# A nanobody interface with a DUF4242 protein, residue by residue

The target is a DUF4242 domain-containing protein from a Chloroflexota bacterium.

Target sequence: MPMFLDHHKIVPPPAMVEESRKAIKAGAKSPQGVKGVNGFYSSTESWCLTEAPNAKAVHDYHDAMGIKMGPGDVTEVKSIV

Starting nanobody sequence, numbered sequentially rather than by an antibody scheme: QVQLQESGGGLVQAGGSLRLSCAASGSLFRFAIMDWDRQAPGKQRELVATITSNGRTNYADSVKGRFTISRDNAKNTVYLQMNSLKPEDTAVYYCNAKMLLFGGTSKDYWGQGTQVTVSS

The two are predicted to dock like this:
């Protein structure tokens, strides 16, 4: 599956970070077919690295969370590791 | 951790109405896709209704126009209003939360179920 990096100007709540860590380590997929690879956050922003069938699945995932993403906020990427 | 508790089930005459509630624990409810599923004896569990965190709904064809799903994020509660009930609606109704999480992932939580029995 293609890999995507997406960017948001929000940070996850602490409770979400812990549950997300567990779900990513378990290899869980979202209903849209998005599989978490890793997540990154600073004091003000966050980034998710995911596998998904296409960029639309990544957008649909965020829409279902109530987070609207712009066209440039999701980028198909390749990982060196 | 999320716990889900269904209520509002019971015995009702055909043509009657019931309102199911599902109370969720935890601070992440507003990020969940909430579903009602049902399972009748000897049948597979089926999706009845779904509602996203931003309020988009979808229904099984067998309940469209009779059932309405809604949510109250301030109360961490999802509802199923069931009108014009039929004996075929007899089942255990389960609340499900698909908790959408950071990093493009999710986790499922299920309630214990509440029995709905529709007599003719």
């Amino acid at each position: 599956m293609p890999m995507f990096l997406d960017h948001h100007k929000i940070v996850p709540p602490p409770a979400m970070v812990e549950e997300s860590r567990k779900a990513i380590k378990a290899g869980a997929k979202s209903p849209q077919g998005v599989k978490g690879v890793n997540g990154f956050y600073s004091s003000t922003e966050s980034w998710c690295l995911t596998e998904a069938p296409n960029a639309k699945a990544v957008h649909d995932y965020h829409d279902a969370m109530g987070i609207k993403m712009g066209p440039g906020d999701v980028t198909e990427v390749k990982s060196i590791v | 951790q999320v716990q889900l508790q269904e209520s509002g089930g019971g015995l009702v005459q055909a043509g009657g109405s019931l309102r199911l509630s599902c109370a969720a624990s935890g601070s992440l409810f507003r990020f969940a896709i909430m579903d009602w599923d049902r399972q009748a004896p000897g049948k597979q569990r089926e999706l009845v209704a779904t509602i996203t965190s931003n309020g988009r709904t979808n229904y099984a064809d067998s309940v469209k126009g009779r059932f309405t799903i809604s949510r109250d994020n301030a109360k961490n509660t999802v509802y199923l209003q069931m009108n014009s009930l039929k004996p075929e609606d007899t089942a255990v109704y389960y609340c499900n939360a698909k908790m959408l999480l950071f990093g493009g992932t999710s986790k499922d939580y299920w309630g214990q179920g509440t029995q709905v029995t529709v007599s003719s």

All structures and effects on binding described here are computed, and none has been measured.

## Contacts across the CDR loops

The first mutant is p.Leu28Met/p.Phe31Asp/p.Thr52Ile/p.Ser106Lys. In the starting binder's CDR1, Leu28 rests on target Ala15 and Met16, and Phe31 on target Met16 and Met65. Thr52 in CDR2 grazes target Ala64, while Ser106 in CDR3 lies against target Ser30 and hydrogen-bonds to the backbone of target Lys29.

Predicted affinity is lower than for the starting design, and no reliable pose emerges. Putting a charged aspartate beside methionines may be costly, but the four effects cannot be separated.

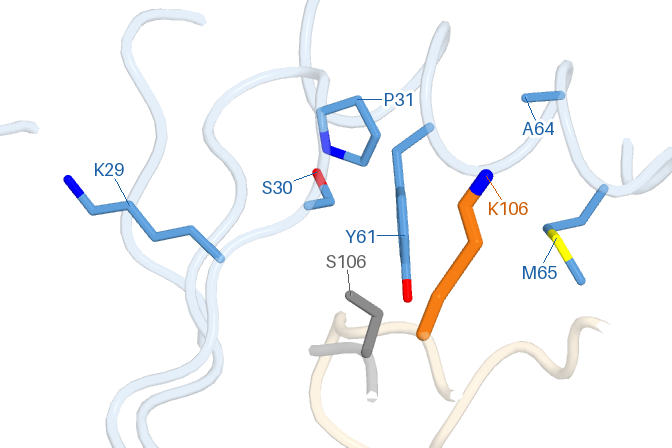
The p.Ser106Lys site, with the old side chain in gray, the new one in orange, and target residues including Lys29, Ser30 and Pro31 in blue. Only one of the repeated predictions is pictured each time, with dashes for its possible hydrogen bonds; the text follows the consensus of the predictions, so the two can differ.

Again from the start comes p.Phe31Leu/p.Ile33Gln/p.Leu101Tyr/p.Ser106Thr. Besides revisiting binder Phe31 and Ser106, it replaces Ile33, which touches target Ala64, and Leu101, which sits against target Glu19 and Ser20 and hydrogen-bonds through its backbone to target Tyr61.

The combination is computed to be unfavorable. With no dependable pose, added polarity at binder position 33 and added bulk at 101 are only possible causes.

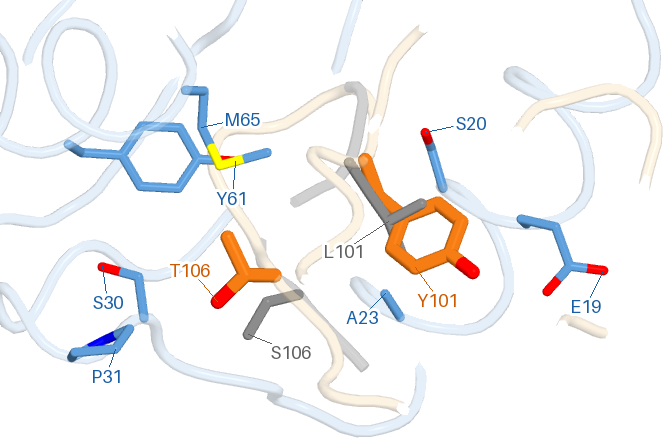
Mutations p.Leu101Tyr/p.Ser106Thr, with target residues including Glu19, Ser20, Ser30 and Tyr61.

The mutant p.Leu28Phe/p.Lys98Tyr/p.Leu101Val/p.Ser106Lys alters binder residues that touch, respectively, target Ala15 and Met16, Pro31, Glu19 and Ser20, and Lys29 and Ser30.

It has lower predicted affinity, so the starting sequence remains the best design so far. The mutant cannot be placed with confidence, leaving no contacts to explain the loss.

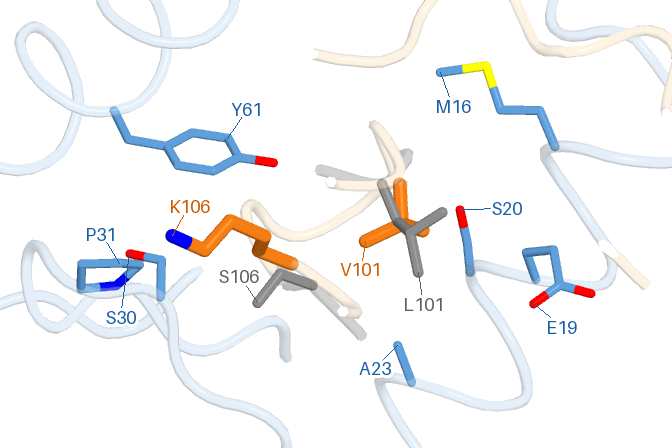
Mutations p.Leu101Val/p.Ser106Lys, with target residues including Glu19, Ser20, Ser30 and Pro31.

In CDR3, p.Thr105Ser removes a methyl group. Binder Thr105 contacts target Ala23 and Ile24, hydrogen-bonds to the backbone of target Ala28, and bonds through its own backbone to target Tyr61.

Predicted affinity is about the same, and threonine stays. Serine keeps those bonds, adds one to the backbone of target Gly36, and rests on target Ala23 and Ala28. Nearby, binder Gly103 takes over from Gly104 in pairing with target Gly36, and binder Phe102 reaches target His8. The methyl appears dispensable.

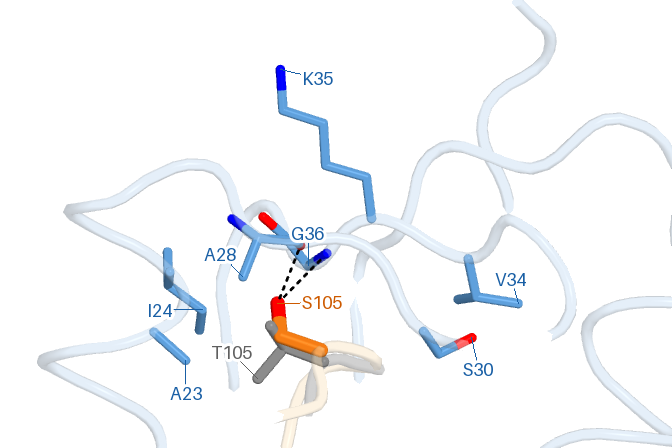
The p.Thr105Ser site, with target residues including Ala23, Ile24, Ala28 and Gly36.

## The patch around target Met65 and Ile67

The mutation p.Ser53Ile changes a CDR2 residue lying where a target helix gives way to a loop. Binder Ser53 touches target Met65, hydrogen-bonds to the backbones of target Ala64, Met65 and Gly66, and pairs its own backbone with that of Ala64.

Predicted affinity is higher, making this the best design so far. The pose shifts: Ile53 pairs its backbone with target Met65 and nestles against target Met65 and Ile67. Covering these nonpolar side chains plausibly outweighs losing the hydroxyl's hydrogen bonds, which water can replace.

Other contacts move too and may contribute. Binder Leu28 trades target Met16 for Pro13, binder Ile33 trades target Ala64 for Met65, binder Phe31 gains target Ile10, and binder Lys98 leaves target Pro31.

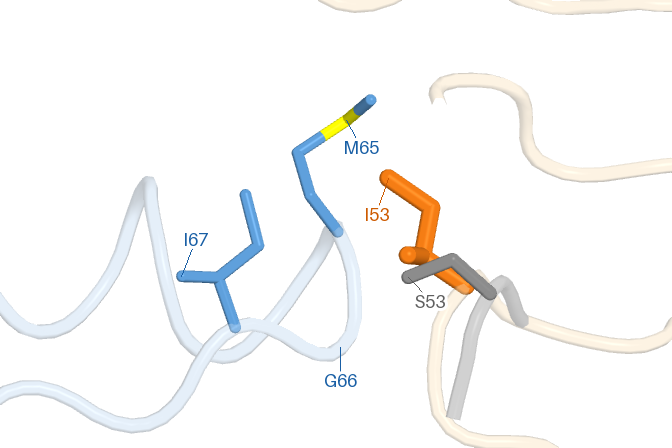
The p.Ser53Ile site beside target Met65, Gly66 and Ile67, with the old binder laid onto the new pose.

On this background, p.Leu100Met replaces a CDR3 leucine that contacts target Tyr61, Met65 and Ile67.

The change is computed to be favorable and is carried forward. Met100 lies only against target Ile67 in this model, so the contacts do not explain the gain. An unbranched, flexible chain may simply fit with less strain.

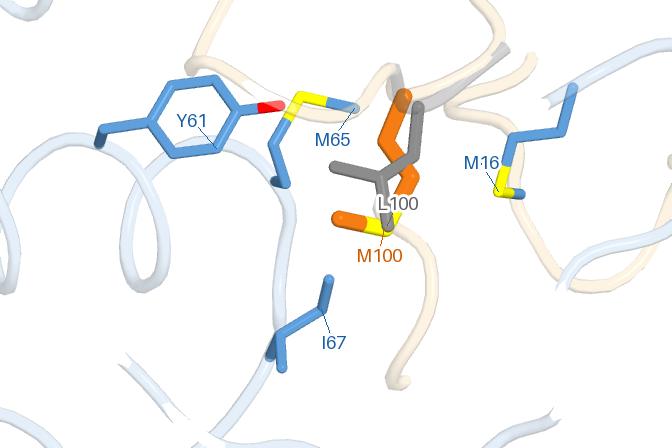
The p.Leu100Met site with target Met16, Tyr61, Met65 and Ile67.

## CDR3 and the surface around target Ser20

Next is p.Phe31Tyr/p.Phe102Lys/p.Gly104Pro/p.Tyr109Arg. Binder Phe31 now touches target Ile10, Pro13 and Met16. Binder Phe102 sits among target Pro12, Met16, Ser20, Gly39, Ser46 and Cys48, with a backbone hydrogen bond to Ser20. Binder Gly104 only brushes target Ser30, Val34 and Tyr61, as binder Tyr109 does target Glu19.

Predicted affinity is far lower than for the best design so far, and no trustworthy pose is found. Lysine may bring a charge into a largely nonpolar pocket, and proline may distort the loop, though neither is tested alone.

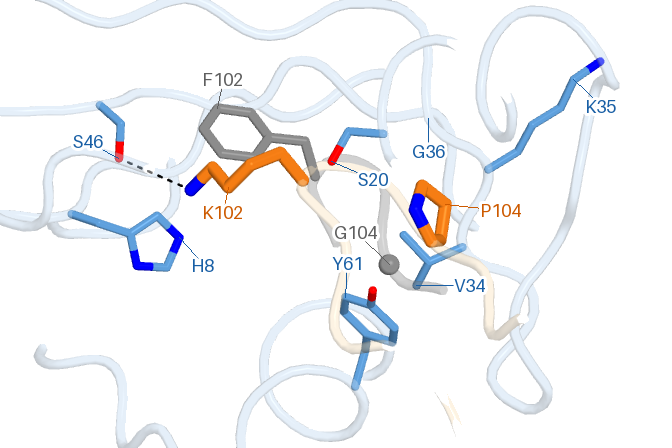
Mutations p.Phe102Lys/p.Gly104Pro, with target residues including Ser20, Val34, Gly36, Ser46 and Tyr61.

The mutation p.Thr105Ser returns in the shifted pose, where binder Thr105 leans on target Ala28 and Lys29 and keeps its backbone bond to target Tyr61.

It is computed to be roughly neutral and is not adopted. Serine retains only the backbone bond, and the salt bridge from binder Lys107 to target Glu19 disappears, suggesting that the lost contacts contribute little here.

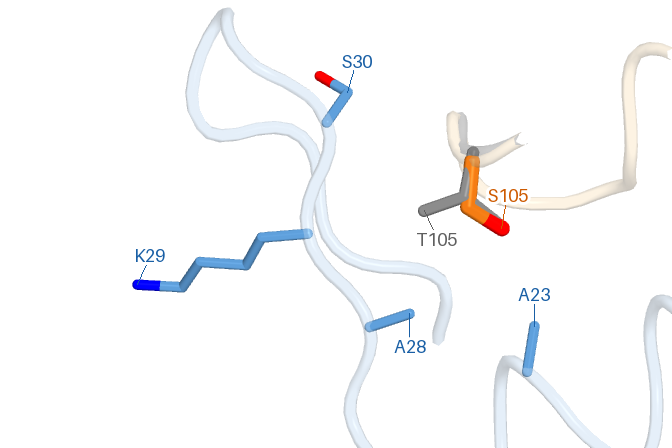
The p.Thr105Ser site with target Ala23, Ala28, Lys29 and Ser30.

With p.Tyr109Phe, the binder loses the hydroxyl of a residue that scarcely reaches target Glu19.

Predicted affinity is essentially unchanged, so tyrosine stays. Phe109 makes no lasting target contact, binder Leu28 leaves target Pro13 and Ala15, and binder Lys107 again loses its salt bridge. Such bridges often add little because water competes for both charges.

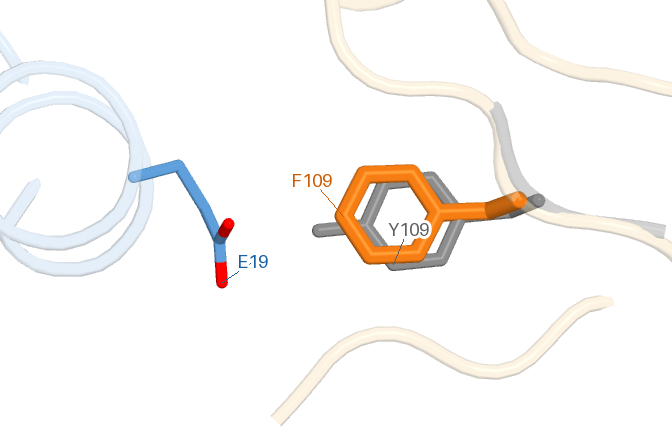
The p.Tyr109Phe site with target Glu19.

The mutant p.Ile33Val/p.Met99Gln/p.Phe102Leu/p.Thr105Ser trims three side chains and makes another more polar. Binder Ile33 rests on target Met65, which binder Met99 only grazes. Phe102 occupies the pocket between the target's Ser20 helix and Cys48 strand, and Thr105 lies by target Ala28 and Lys29.

Together they give higher predicted affinity, and all four enter the best design so far. Val33 still touches target Met65, Gln99 skims target Met16, Glu19 and Met65, and Ser105 keeps the bond to target Tyr61. Leu102 contacts target Pro12, Ser20 and Cys48 and preserves the backbone bond to Ser20, while binder Met100 gains target Met16. Smaller side chains may let the loops settle better, but this mutant alone cannot assign the credit.

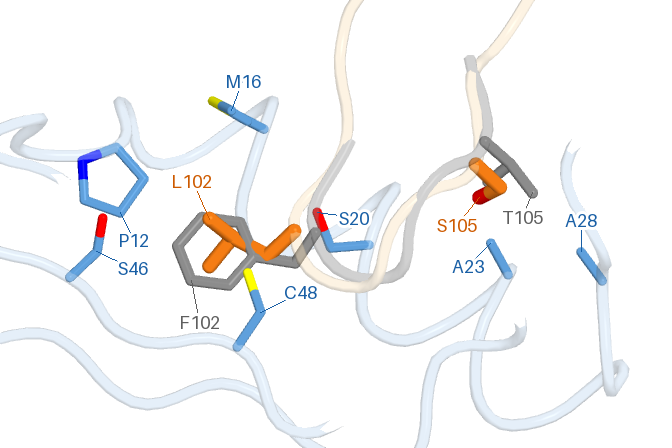
Mutations p.Phe102Leu/p.Thr105Ser, with target residues including Pro12, Ser20, Ala28 and Cys48.

The reversal p.Leu102Phe isolates one of those changes, replacing the leucine that meets target Pro12, Ser20 and Cys48.

Restoring the ring is computed to be unfavorable, so leucine stays. Phenylalanine additionally reaches target Met16 and Ser46, but binder Met100 loses target Met16. The ring may crowd its surroundings: touching more residues need not mean a better fit.

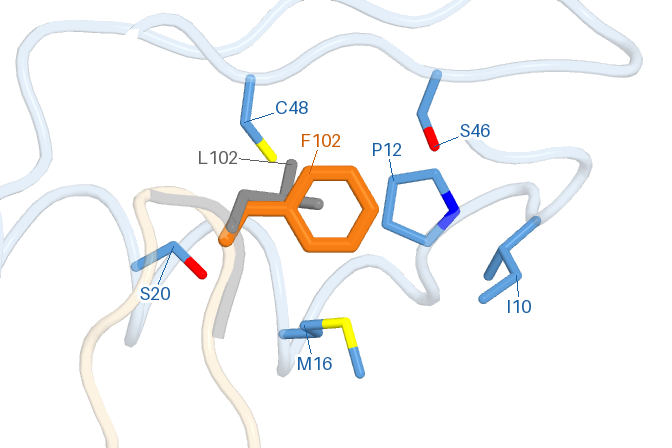
The p.Leu102Phe site, with target residues including Pro12, Met16, Ser20, Ser46 and Cys48.

Next door, p.Leu101Tyr replaces the binder leucine lying on the target helix at Glu19 and Ser20.

Predicted affinity is far lower. Tyrosine keeps those contacts and extends to target Ala23, while binder Lys107 no longer rests on target Glu19. The contacts hardly explain so large a loss, though a rigid ring with a polar tip may sit poorly against this helix.

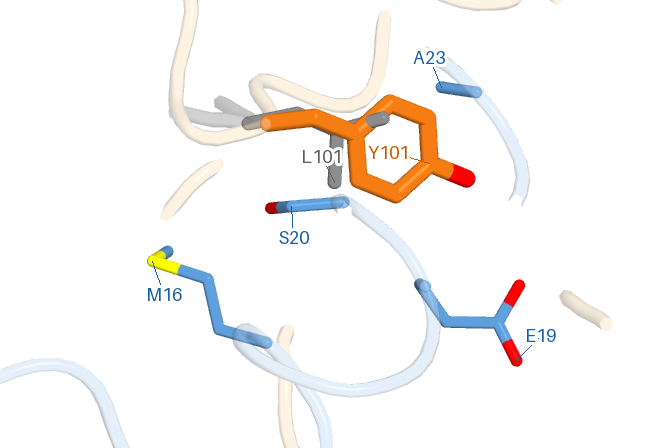
The p.Leu101Tyr site with target Met16, Glu19, Ser20 and Ala23.

## Target Pro13 and the helical surfaces

In CDR1, p.Ser27Asp puts a negative charge where binder Ser27 touches target Pro13.

The computed effect is about neutral, and serine is retained. Aspartate also touches Pro13. Binder Met100 loses target Met16 here too, so that loss alone probably does not account for lower predicted affinity in other mutants.

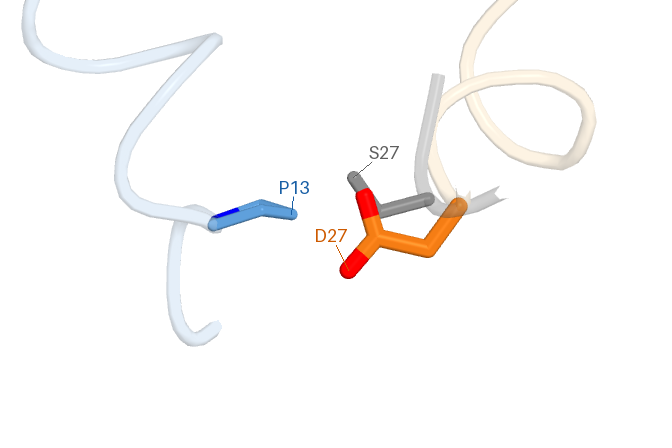
The p.Ser27Asp site with target Pro13.

The mutation p.Ile53Leu moves the branch point of a side chain that lies against target Met65 and Ile67.

Predicted affinity is lower than with isoleucine. Leucine keeps the same partners and the backbone bond to target Met65, but binder Met100 and Lys107 lose target Met16 and Glu19, respectively. Since isoleucine outperforms both serine and leucine, shape probably matters here along with hydrophobicity.

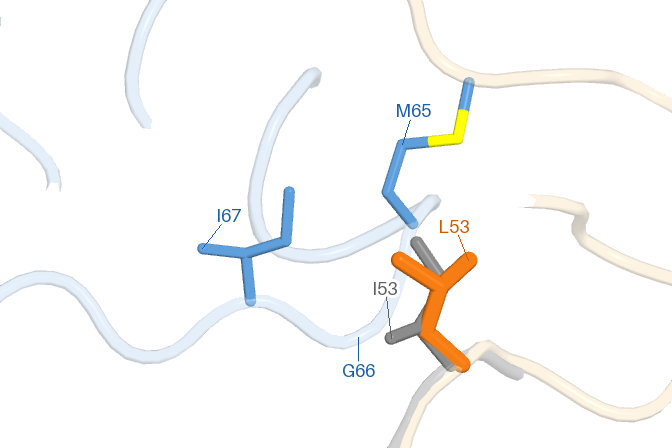
The p.Ile53Leu site with target Met65, Gly66 and Ile67.

Back in CDR3, p.Leu101Val shortens the binder side chain that contacts target Glu19 and Ser20.

This is computed to be unfavorable, and leucine remains. Valine touches the same residues, while binder Lys107 loses contact with target Glu19. With tyrosine also disfavored, leucine seems to offer a suitable reach without excess bulk.

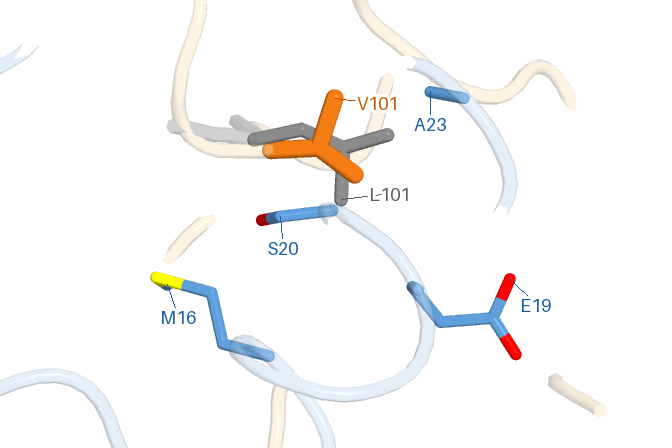
The p.Leu101Val site with target Met16, Glu19, Ser20 and Ala23.

The mutant p.Val33Ile/p.Ile53Ser/p.Gln99Met/p.Met100Leu restores four starting residues. In the best design so far, Val33 touches target Met65, Ile53 covers target Met65 and Ile67, and Gln99 makes only glancing contacts. Met100 lies among target Met16, Tyr61, Met65 and Ile67.

Predicted affinity is far lower, with no reliable pose. This fits the earlier gains at binder positions 53 and 100, although each reversal's share is unknown.

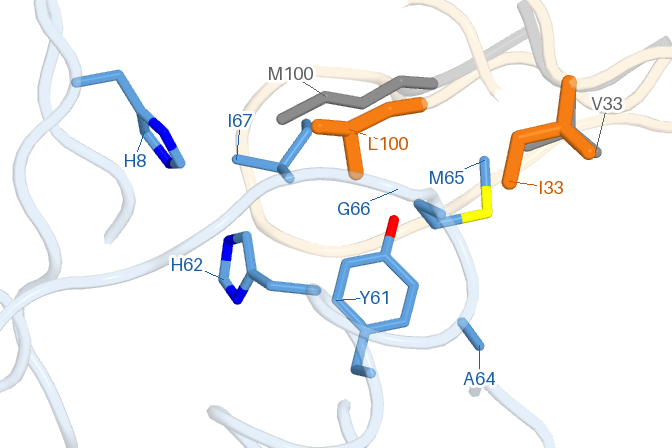
Mutations p.Val33Ile/p.Met100Leu, with target residues including Tyr61, Ala64, Met65 and Ile67.

The mutation p.Val33Phe places an aromatic ring where the binder's small valine meets target Met65.

It is computed to be strongly unfavorable and is discarded. Phe33 still touches Met65, but binder Thr52 loses that contact and binder Met100 loses target Met16. The ring probably displaces its neighbors.

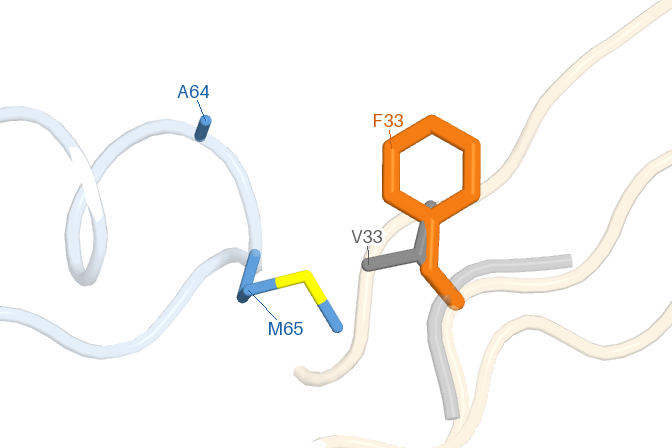
The p.Val33Phe site with target Ala64 and Met65.

## The interface as a whole

The best design overall is p.Ile33Val/p.Ser53Ile/p.Met99Gln/p.Leu100Met/p.Phe102Leu/p.Thr105Ser. Its predicted affinity is far higher than that of the start, and its interface is modelled with moderate confidence.

Final sequence: QVQLQESGGGLVQAGGSLRLSCAASGSLFRFAVMDWDRQAPGKQRELVATITINGRTNYADSVKGRFTISRDNAKNTVYLQMNSLKPEDTAVYYCNAKQMLLGGSSKDYWGQGTQVTVSS

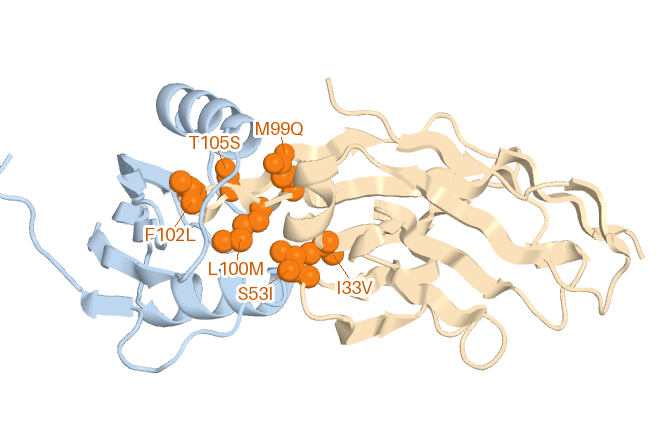
The final complex, with the target in pale blue, the binder in pale orange, and side chains that differ from the start as orange spheres.

The predictions favor nonpolar side chains of well-matched shape. Around target Met65 and Ile67, they prefer isoleucine at binder position 53, methionine at 100 and a small residue such as valine at 33. Around target Ser20, they prefer leucine at both 101 and 102. Binder Phe31 covers target Ile10, Pro13 and Met16, though its contribution is never isolated.

In the model, the backbones of binder Ile53, Leu102, Gly103 and Ser105 support this packing through hydrogen bonds to target Met65, Ser20, Gly36 and Tyr61, respectively, and binder Arg56 forms a salt bridge with target Asp63. Binder positions 27, 105 and 109 tolerate the single mutations tried.

The predictions argue against aromatic rings at binder positions 33, 101 and 102, valine at 101, and serine or leucine at 53. At these positions they favor aliphatic side chains that fit, even over larger ones that touch more of the target.